# Designing a minibinder for a ClbS/DfsB family four-helix bundle protein

Target sequence: MTKESLLQTLQAERVAWDRLLTEVGEARMGLPVLADGWSVADVIAHVSWYEREATGILRERALRGSPWWALPHAQRNAHIHAQNQGRALAEILMEAEVAYAALLAALEAVTDDDLMDATRFAEMPASWQPWQVVAENSYEHYRQHAQEIRAHLL

Starting minibinder: MERLLEYVEEFKERLREFVSLPDVGKEDVAEVLKEWPELEKELEKFSEKSGINVIAFLYKMVKFVRNGGKVEKAIEFLRQFAEAASQ

Predicted starting complex, target first:
Amino acid sequence: MTKESLLQTLQAERVAWDRLLTEVGEARMGLPVLADGWSVADVIAHVSWYEREATGILRERALRGSPWWALPHAQRNAHIHAQNQGRALAEILMEAEVAYAALLAALEAVTDDDLMDATRFAEMPASWQPWQVVAENSYEHYRQHAQEIRAHLL
Amino acid sequence: MERLLEYVEEFKERLREFVSLPDVGKEDVAEVLKEWPELEKELEKFSEKSGINVIAFLYKMVKFVRNGGKVEKAIEFLRQFAEAASQ
């Protein structure tokens, strides 16, 4: 994977994600109609949390982040969900734009070699590839949640 | 970076005036940016490099404030966006 190819994929997947959110429409984003009573707004904030974590990893050159990474996946997502309760939709949407912009900027600042070499990141297992950490915490998340949103709302 | 942040502070006062008007669209946001051609150029370069539509982002800031968001929070988001743009 090259930096250019990763960026192209991320940008294309983000366009698809934004198009889906436009199709949902803001009026329906607060409805608790997804799995476990989540709303589309909850999903948007959840996606932003993972983008910020990926951005932090790239900026710090270290697999360091929230202490919630030590939790089982379901518990981590429950904490993220609880943290986002009571937030206004408009704030969640603005945060989503900022989180994505920060991720793109962080990717611009790293090299092809950085994205292929886990040893350039403190505490990252040597068997990992840093570009996969980015993908799993960004556009693979968009794709996964897009499937759920279409199944329940569209 | 320092120059972009200076423009953010200048834009803050225009944003306050701009948000107080009843019928603001993306075209109105774009027209205000023409008052700062060097800022407009920097944001255009970021848009080309990133694929992010800066005018749409600024318009969403207007909507945020109109829907009850605080102007200071909107400016905080703009500052974070500008920092990302200057990387």

The site centres on a target helix where nonpolar Met94, Val98, Ala101 and Leu104 lie among acidic Glu91, Glu95 and Glu97. The 87-residue binder meets it mainly through helices 4 and 5. All structures and outcomes here are computed predictions, not laboratory measurements.

## Variant 1

How would leucine 21 to alanine, lysine 60 to arginine and phenylalanine 77 to glutamine change the interaction?

Prediction: They would weaken it. Binder Phe77 originally covers target Glu91, Met94, Glu95 and Val98, Lys60 pairs with target Glu97, and Leu21 makes no lasting contact. Polar glutamine may replace the ring poorly, but the variant cannot be placed reliably. The starting design remains the current lead.

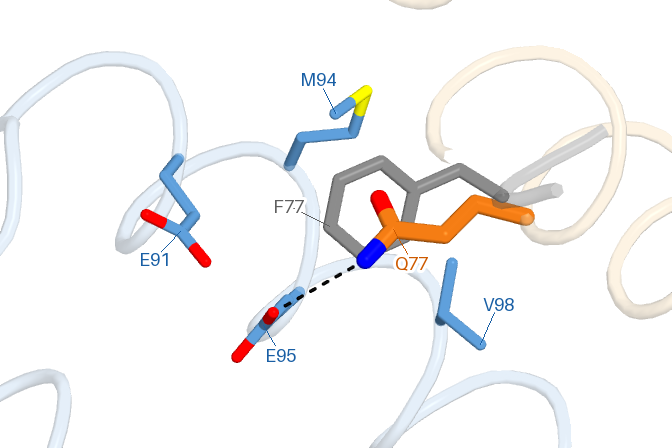
Phenylalanine 77 to glutamine near target Met94 and Val98, with the old side chain gray, the new orange and target residues blue. The close-ups each come from a single predicted structure, whose polar contacts are dashed; the description keeps to bonds found in a majority of the models.

## Variant 2

Are methionine 61 to tryptophan, phenylalanine 64 to leucine and alanine 84 to tryptophan likely to harm binding?

Prediction: Yes, likely harmful. In the current lead, Met61 and Phe64 touch target Met94, while Ala84 meets target Ala101. The tryptophans might crowd this face, though no dependable complex emerges to check.

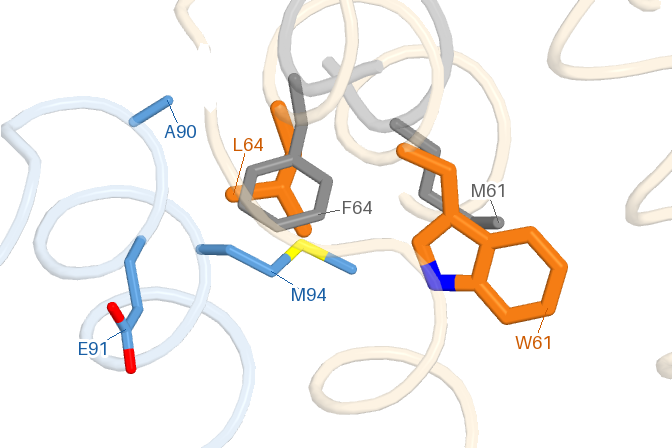
Phenylalanine 64 to leucine and methionine 61 to tryptophan near target Ala90, Glu91 and Met94.

## Variant 3

Do lysine 49 to arginine, phenylalanine 57 to isoleucine and lysine 60 to aspartate leave affinity intact?

Prediction: No, computed affinity drops. Binder Lys49 and Lys60 originally pair with target Glu108 and Glu97, and Phe57 covers target Met94, Glu97 and Val98. The new arrangement is uncertain, but repulsion between acids or lost ring packing could contribute.

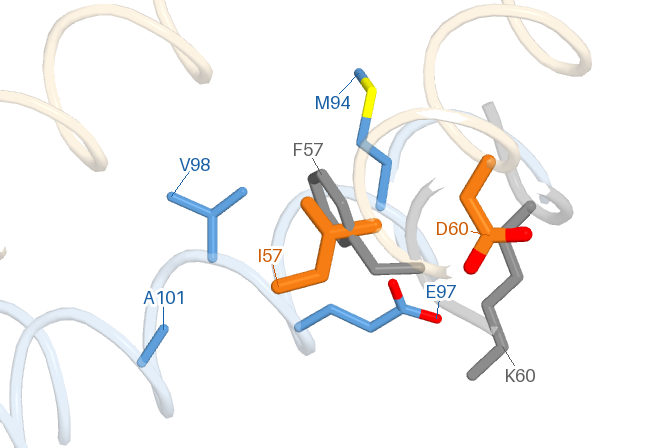
Phenylalanine 57 to isoleucine and lysine 60 to aspartate near target Met94, Glu97 and Val98.

## Variant 4

Does serine 50 to threonine make a weaker or stronger partner?

Prediction: Stronger, it appears. This helix 3 position keeps its backbone hydrogen bond to target Gln11 and now rests against target Leu104. Threonine's extra methyl probably suits that nonpolar neighbour, although binder Phe77 loses contact with target Glu91. This becomes the current lead.

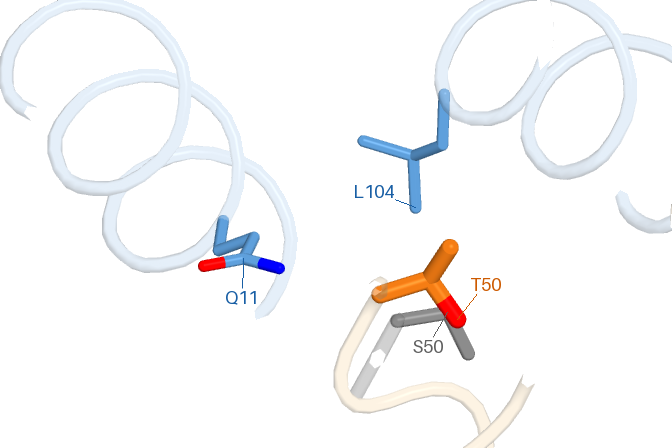
Serine 50 to threonine near target Gln11 and Leu104.

## Variant 5

How does phenylalanine 81 to tryptophan compare with the current lead?

Prediction: It probably underperforms by a wide margin. Binder Phe81, on helix 5, lies against target Ala101. The variant has no trustworthy placement, perhaps because the larger ring lacks room.

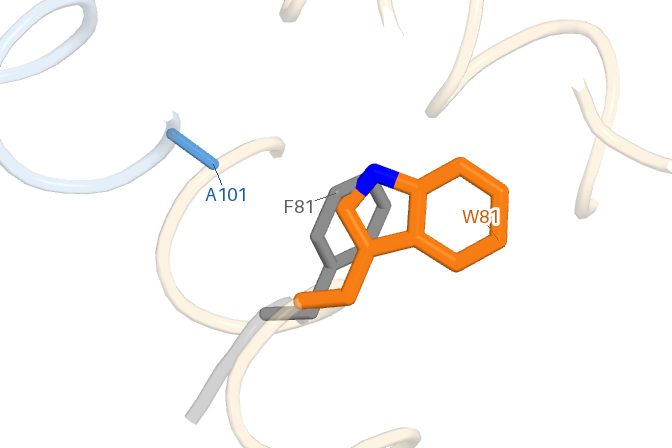
Phenylalanine 81 to tryptophan near target Ala101.

## Variant 6

Would methionine 61 to tyrosine, phenylalanine 77 to isoleucine and alanine 84 to leucine improve the design?

Prediction: No, a large setback. Beforehand, binder Met61 and Phe77 share target Met94, and Ala84 grazes target Ala101, Ala102 and Ala105. Isoleucine may cover less surface than the ring, but the complex is unresolved and no change can be singled out.

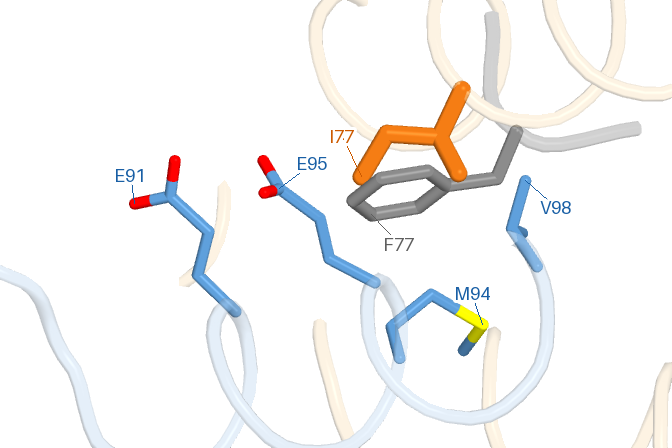
Phenylalanine 77 to isoleucine near target Met94, Glu95 and Val98.

## Variant 7

How would asparagine 53 to aspartate and phenylalanine 77 to tyrosine change the interaction?

Prediction: They would strengthen it greatly. Binder Tyr77 keeps target Met94 and Glu95, gives up Val98, and hydrogen-bonds to target Arg87 and Glu91. Nearby contacts shift: binder Phe81 picks up target Val98, Lys60 moves from target Glu97 to Leu93, and Thr50 loses its bond to target Gln11.

Binder loop position 53 makes no lasting contact either way, so the added hydroxyl is the likelier explanation, though it is not tested alone. Both changes carry forward.

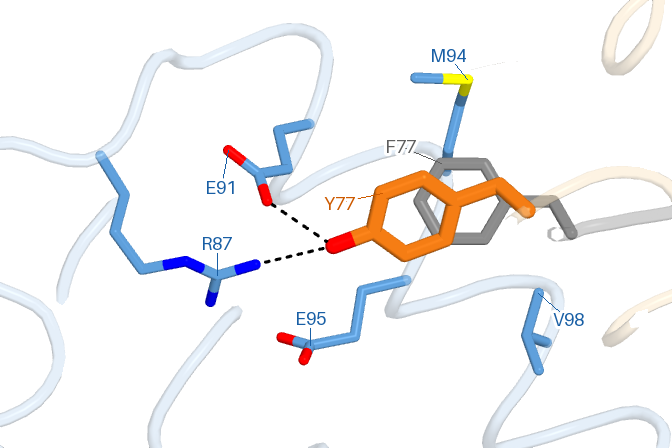
Phenylalanine 77 to tyrosine near target Arg87, Glu91 and Met94.

## Variant 8

Are lysine 49 to arginine, phenylalanine 64 to leucine and tyrosine 77 to leucine likely to harm binding?

Prediction: Yes, likely very harmful. Binder Lys49 only skims the target, whereas Phe64 and Tyr77 both cover target Glu91 and Met94. No reliable complex results, plausibly because leucines supply neither broad rings nor side-chain hydrogen bonds.

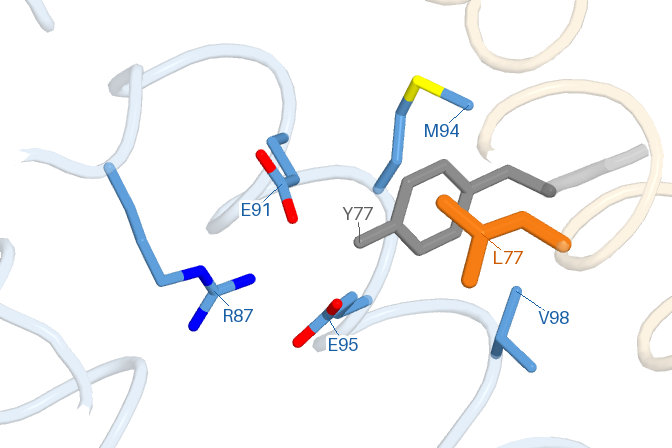
Tyrosine 77 to leucine near target Arg87, Glu91 and Met94.

## Variant 9

Do tryptophan 36 to tyrosine and tyrosine 77 to phenylalanine leave affinity intact?

Prediction: No, modelled affinity drops. Binder position 36 has no stable target contact before or after. Binder Phe77 keeps the packing and adds target Val98, but cannot hydrogen-bond to target Arg87 and Glu91. That loss probably matters, though binder Lys63 also loses its salt bridge to target Glu26.

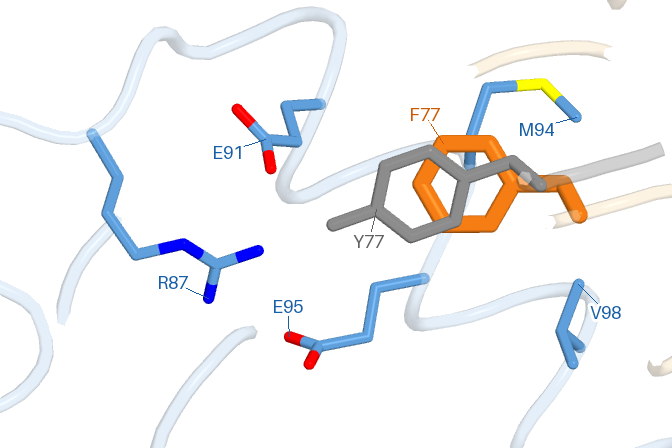
Tyrosine 77 to phenylalanine near target Arg87, Glu91 and Val98.

## Variant 10

Does lysine 60 to tyrosine make a weaker or stronger partner?

Prediction: Much weaker, it appears. Binder Lys60, on helix 4, leans on target Leu93, and the variant cannot be positioned with confidence. The contacts do not explain this result.

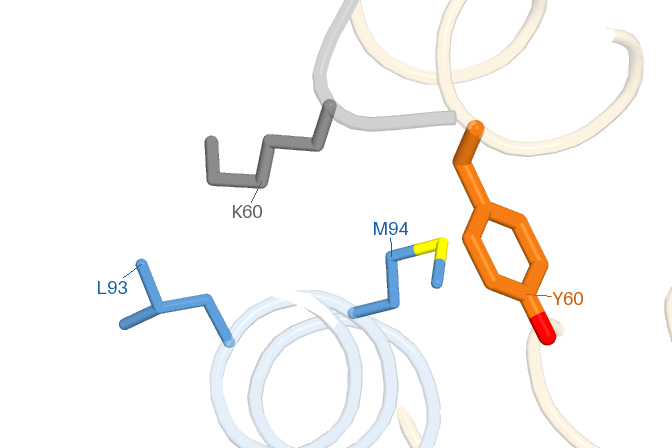
Lysine 60 to tyrosine, overlaid on the earlier design's pose, near target Leu93 and Met94.

## Variant 11

How do lysine 60 to arginine, lysine 63 to tyrosine and tyrosine 77 to phenylalanine compare with the current lead?

Prediction: They probably fall far short. Binder Arg60 takes over Lys63's salt bridge to target Glu26, while Tyr63 meets target Ala90. Binder Phe77 again lacks the hydrogen bonds, a loss the new contacts may fail to offset.

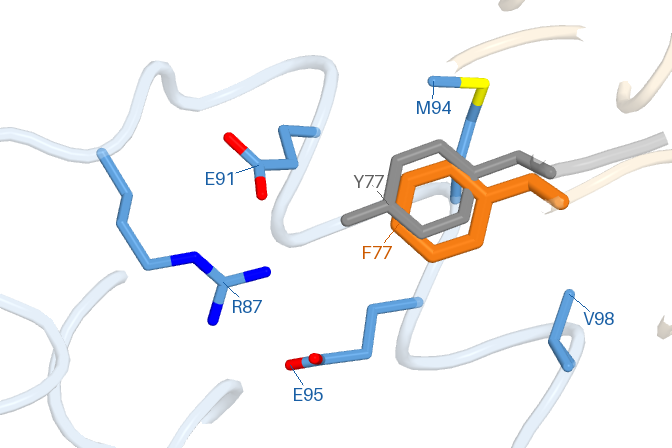
Tyrosine 77 to phenylalanine near target Arg87, Glu91 and Met94.

## Variant 12

Would lysine 60 to tyrosine, phenylalanine 81 to leucine and alanine 84 to leucine improve the design?

Prediction: Yes, an improvement. Binder Tyr60 reaches target Met94 as well as Leu93, Leu81 sits more lightly on the target than Phe81, and Leu84 keeps target Ala101 and Ala102. Binder Phe64 shifts from target Ala90 to Ala88.

Since Tyr60 alone fares badly, context evidently matters: perhaps reshaping helix 5 lets the ring settle. All three changes carry forward.

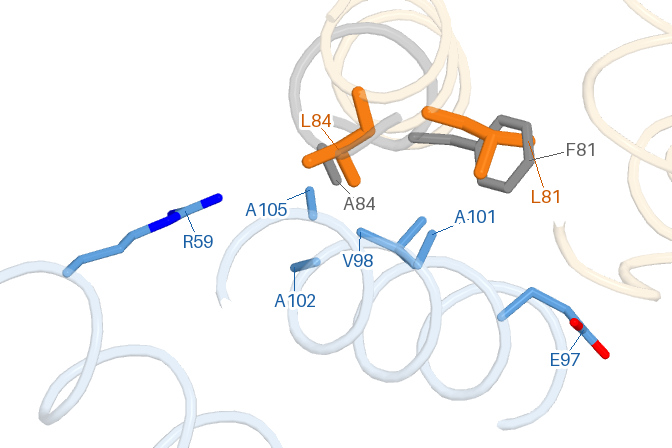
Alanine 84 to leucine and phenylalanine 81 to leucine near target Val98, Ala101 and Ala102.

## Variant 13

How would phenylalanine 64 to asparagine change the interaction?

Prediction: It would weaken it sharply. Binder Phe64 spans target Ala88, Glu91 and Met94, while asparagine reaches only Ala90 and Met94. A small polar amide presumably covers this surface poorly.

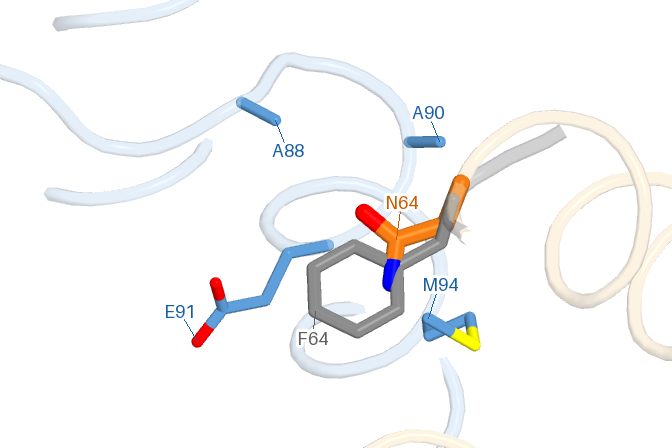
Phenylalanine 64 to asparagine near target Ala88, Ala90, Glu91 and Met94.

## Variant 14

Are isoleucine 52 to lysine, phenylalanine 57 to tyrosine and glutamine 87 to lysine likely to harm binding?

Prediction: Yes, likely very harmful. Binder loop position 52 trades target Tyr100 and Ala101 for salt bridges to target Asp18 and Glu97, close to like-charged Arg14. Binder Tyr57 loses target Val98, and Lys87 loses a glancing contact with target Ala105. Lost packing and repulsion may outweigh the new charge pairs.

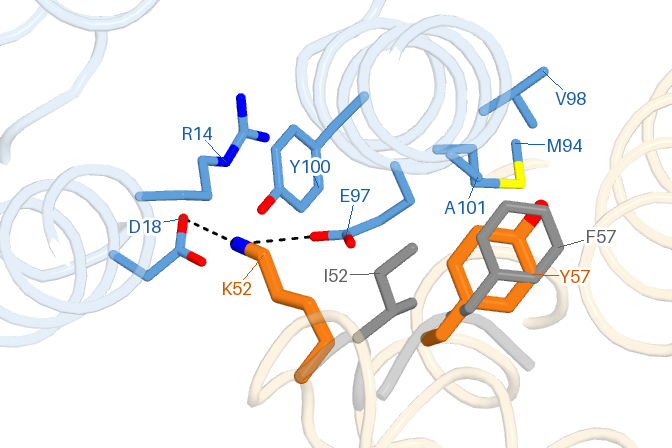
Isoleucine 52 to lysine and phenylalanine 57 to tyrosine near target Arg14, Asp18, Glu97 and Tyr100.

## Variant 15

Does methionine 61 to alanine leave affinity intact?

Prediction: No, computed affinity actually increases. Binder Met61 presses on target Met94, which alanine only brushes. Less bulk may ease crowding among the surrounding binder rings, but no new contact explains the gain. This becomes the current lead.

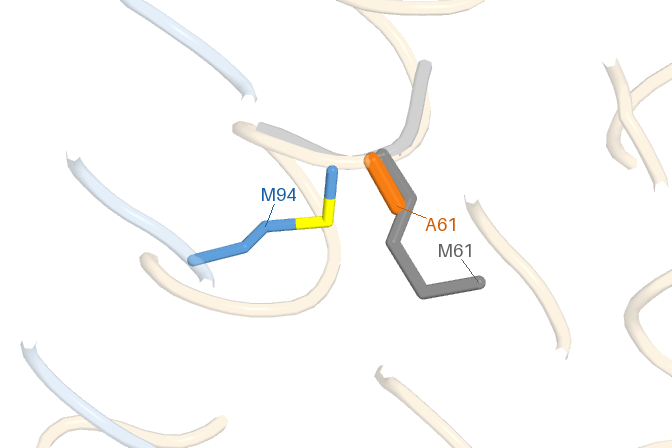
Methionine 61 to alanine near target Met94.

## Variant 16

Does tyrosine 77 to arginine make a weaker or stronger partner?

Prediction: Much weaker, it appears. Binder Arg77 gains a salt bridge to target Glu95 but forfeits the hydrogen bonds to target Arg87 and Glu91. Complementary charge seems a poor substitute for a well-placed ring and hydroxyl.

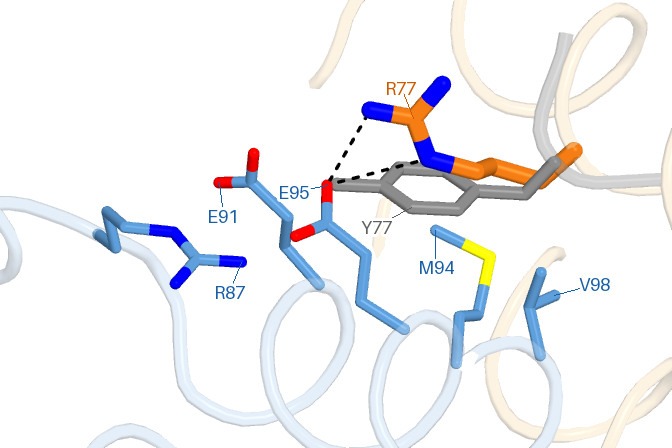
Tyrosine 77 to arginine near target Arg87, Glu91 and Glu95.

## Variant 17

How do arginine 3 to glutamate and tyrosine 59 to leucine compare with the current lead?

Prediction: They probably match it. These binder positions, on helices 1 and 4, make no persistent target contact before or after, which likely explains the tie. Neither change is kept.

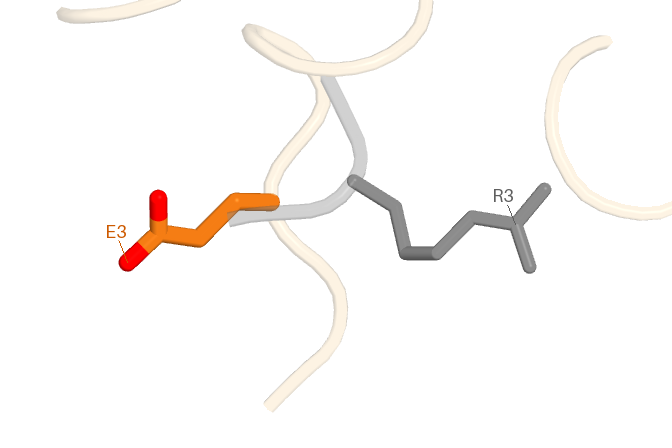
Arginine 3 to glutamate, with no target residue near enough to draw.

## Variant 18

Would tyrosine 60 to lysine and tyrosine 77 to phenylalanine improve the design?

Prediction: No, a large setback. Binder Lys60 retains target Leu93 and Met94, but position 77 loses its hydrogen bonds and Ile52 leaves target Tyr100 and Ala101. Either loss could contribute.

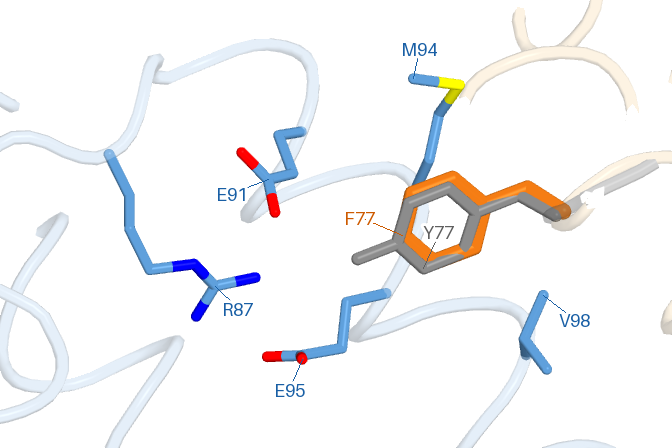
Tyrosine 77 to phenylalanine near target Arg87, Glu91 and Met94.

## The best design

Variant 15 is the best overall, predicted to be far better than the start. It carries Thr50, Asp53, Tyr60, Ala61, Tyr77, Leu81 and Leu84.

Final sequence: MERLLEYVEEFKERLREFVSLPDVGKEDVAEVLKEWPELEKELEKFSEKTGIDVIAFLYYAVKFVRNGGKVEKAIEYLRQLAELASQ

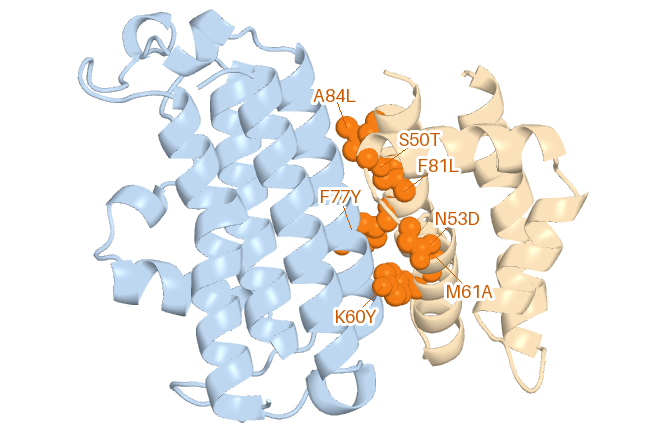
The final complex, with the target pale blue, the binder pale orange and side chains that differ from the start as orange spheres.

## What this target wants

The predictions favor aromatic packing around target Met94, supplied by binder Phe57, Phe64 and Tyr77, with a small residue at 61. Tyrosine suits position 77 particularly well, apparently because it also hydrogen-bonds to target Arg87 and Glu91. Binder Tyr60 is favored only in the company of Leu81 and Leu84.

Farther along the site, they favor nonpolar contact: binder Thr50 against target Leu104, Ile52 against target Tyr100 and Ala101, Leu81 against target Val98, and Leu84 against target Ala101 and Ala102. Binder Lys63 and Lys73 add salt bridges to target Glu26 and Glu91, though neither is tested alone.

They argue against tryptophan at binder position 81, asparagine at 64, replacing Tyr77, and giving up established packing to gain a salt bridge.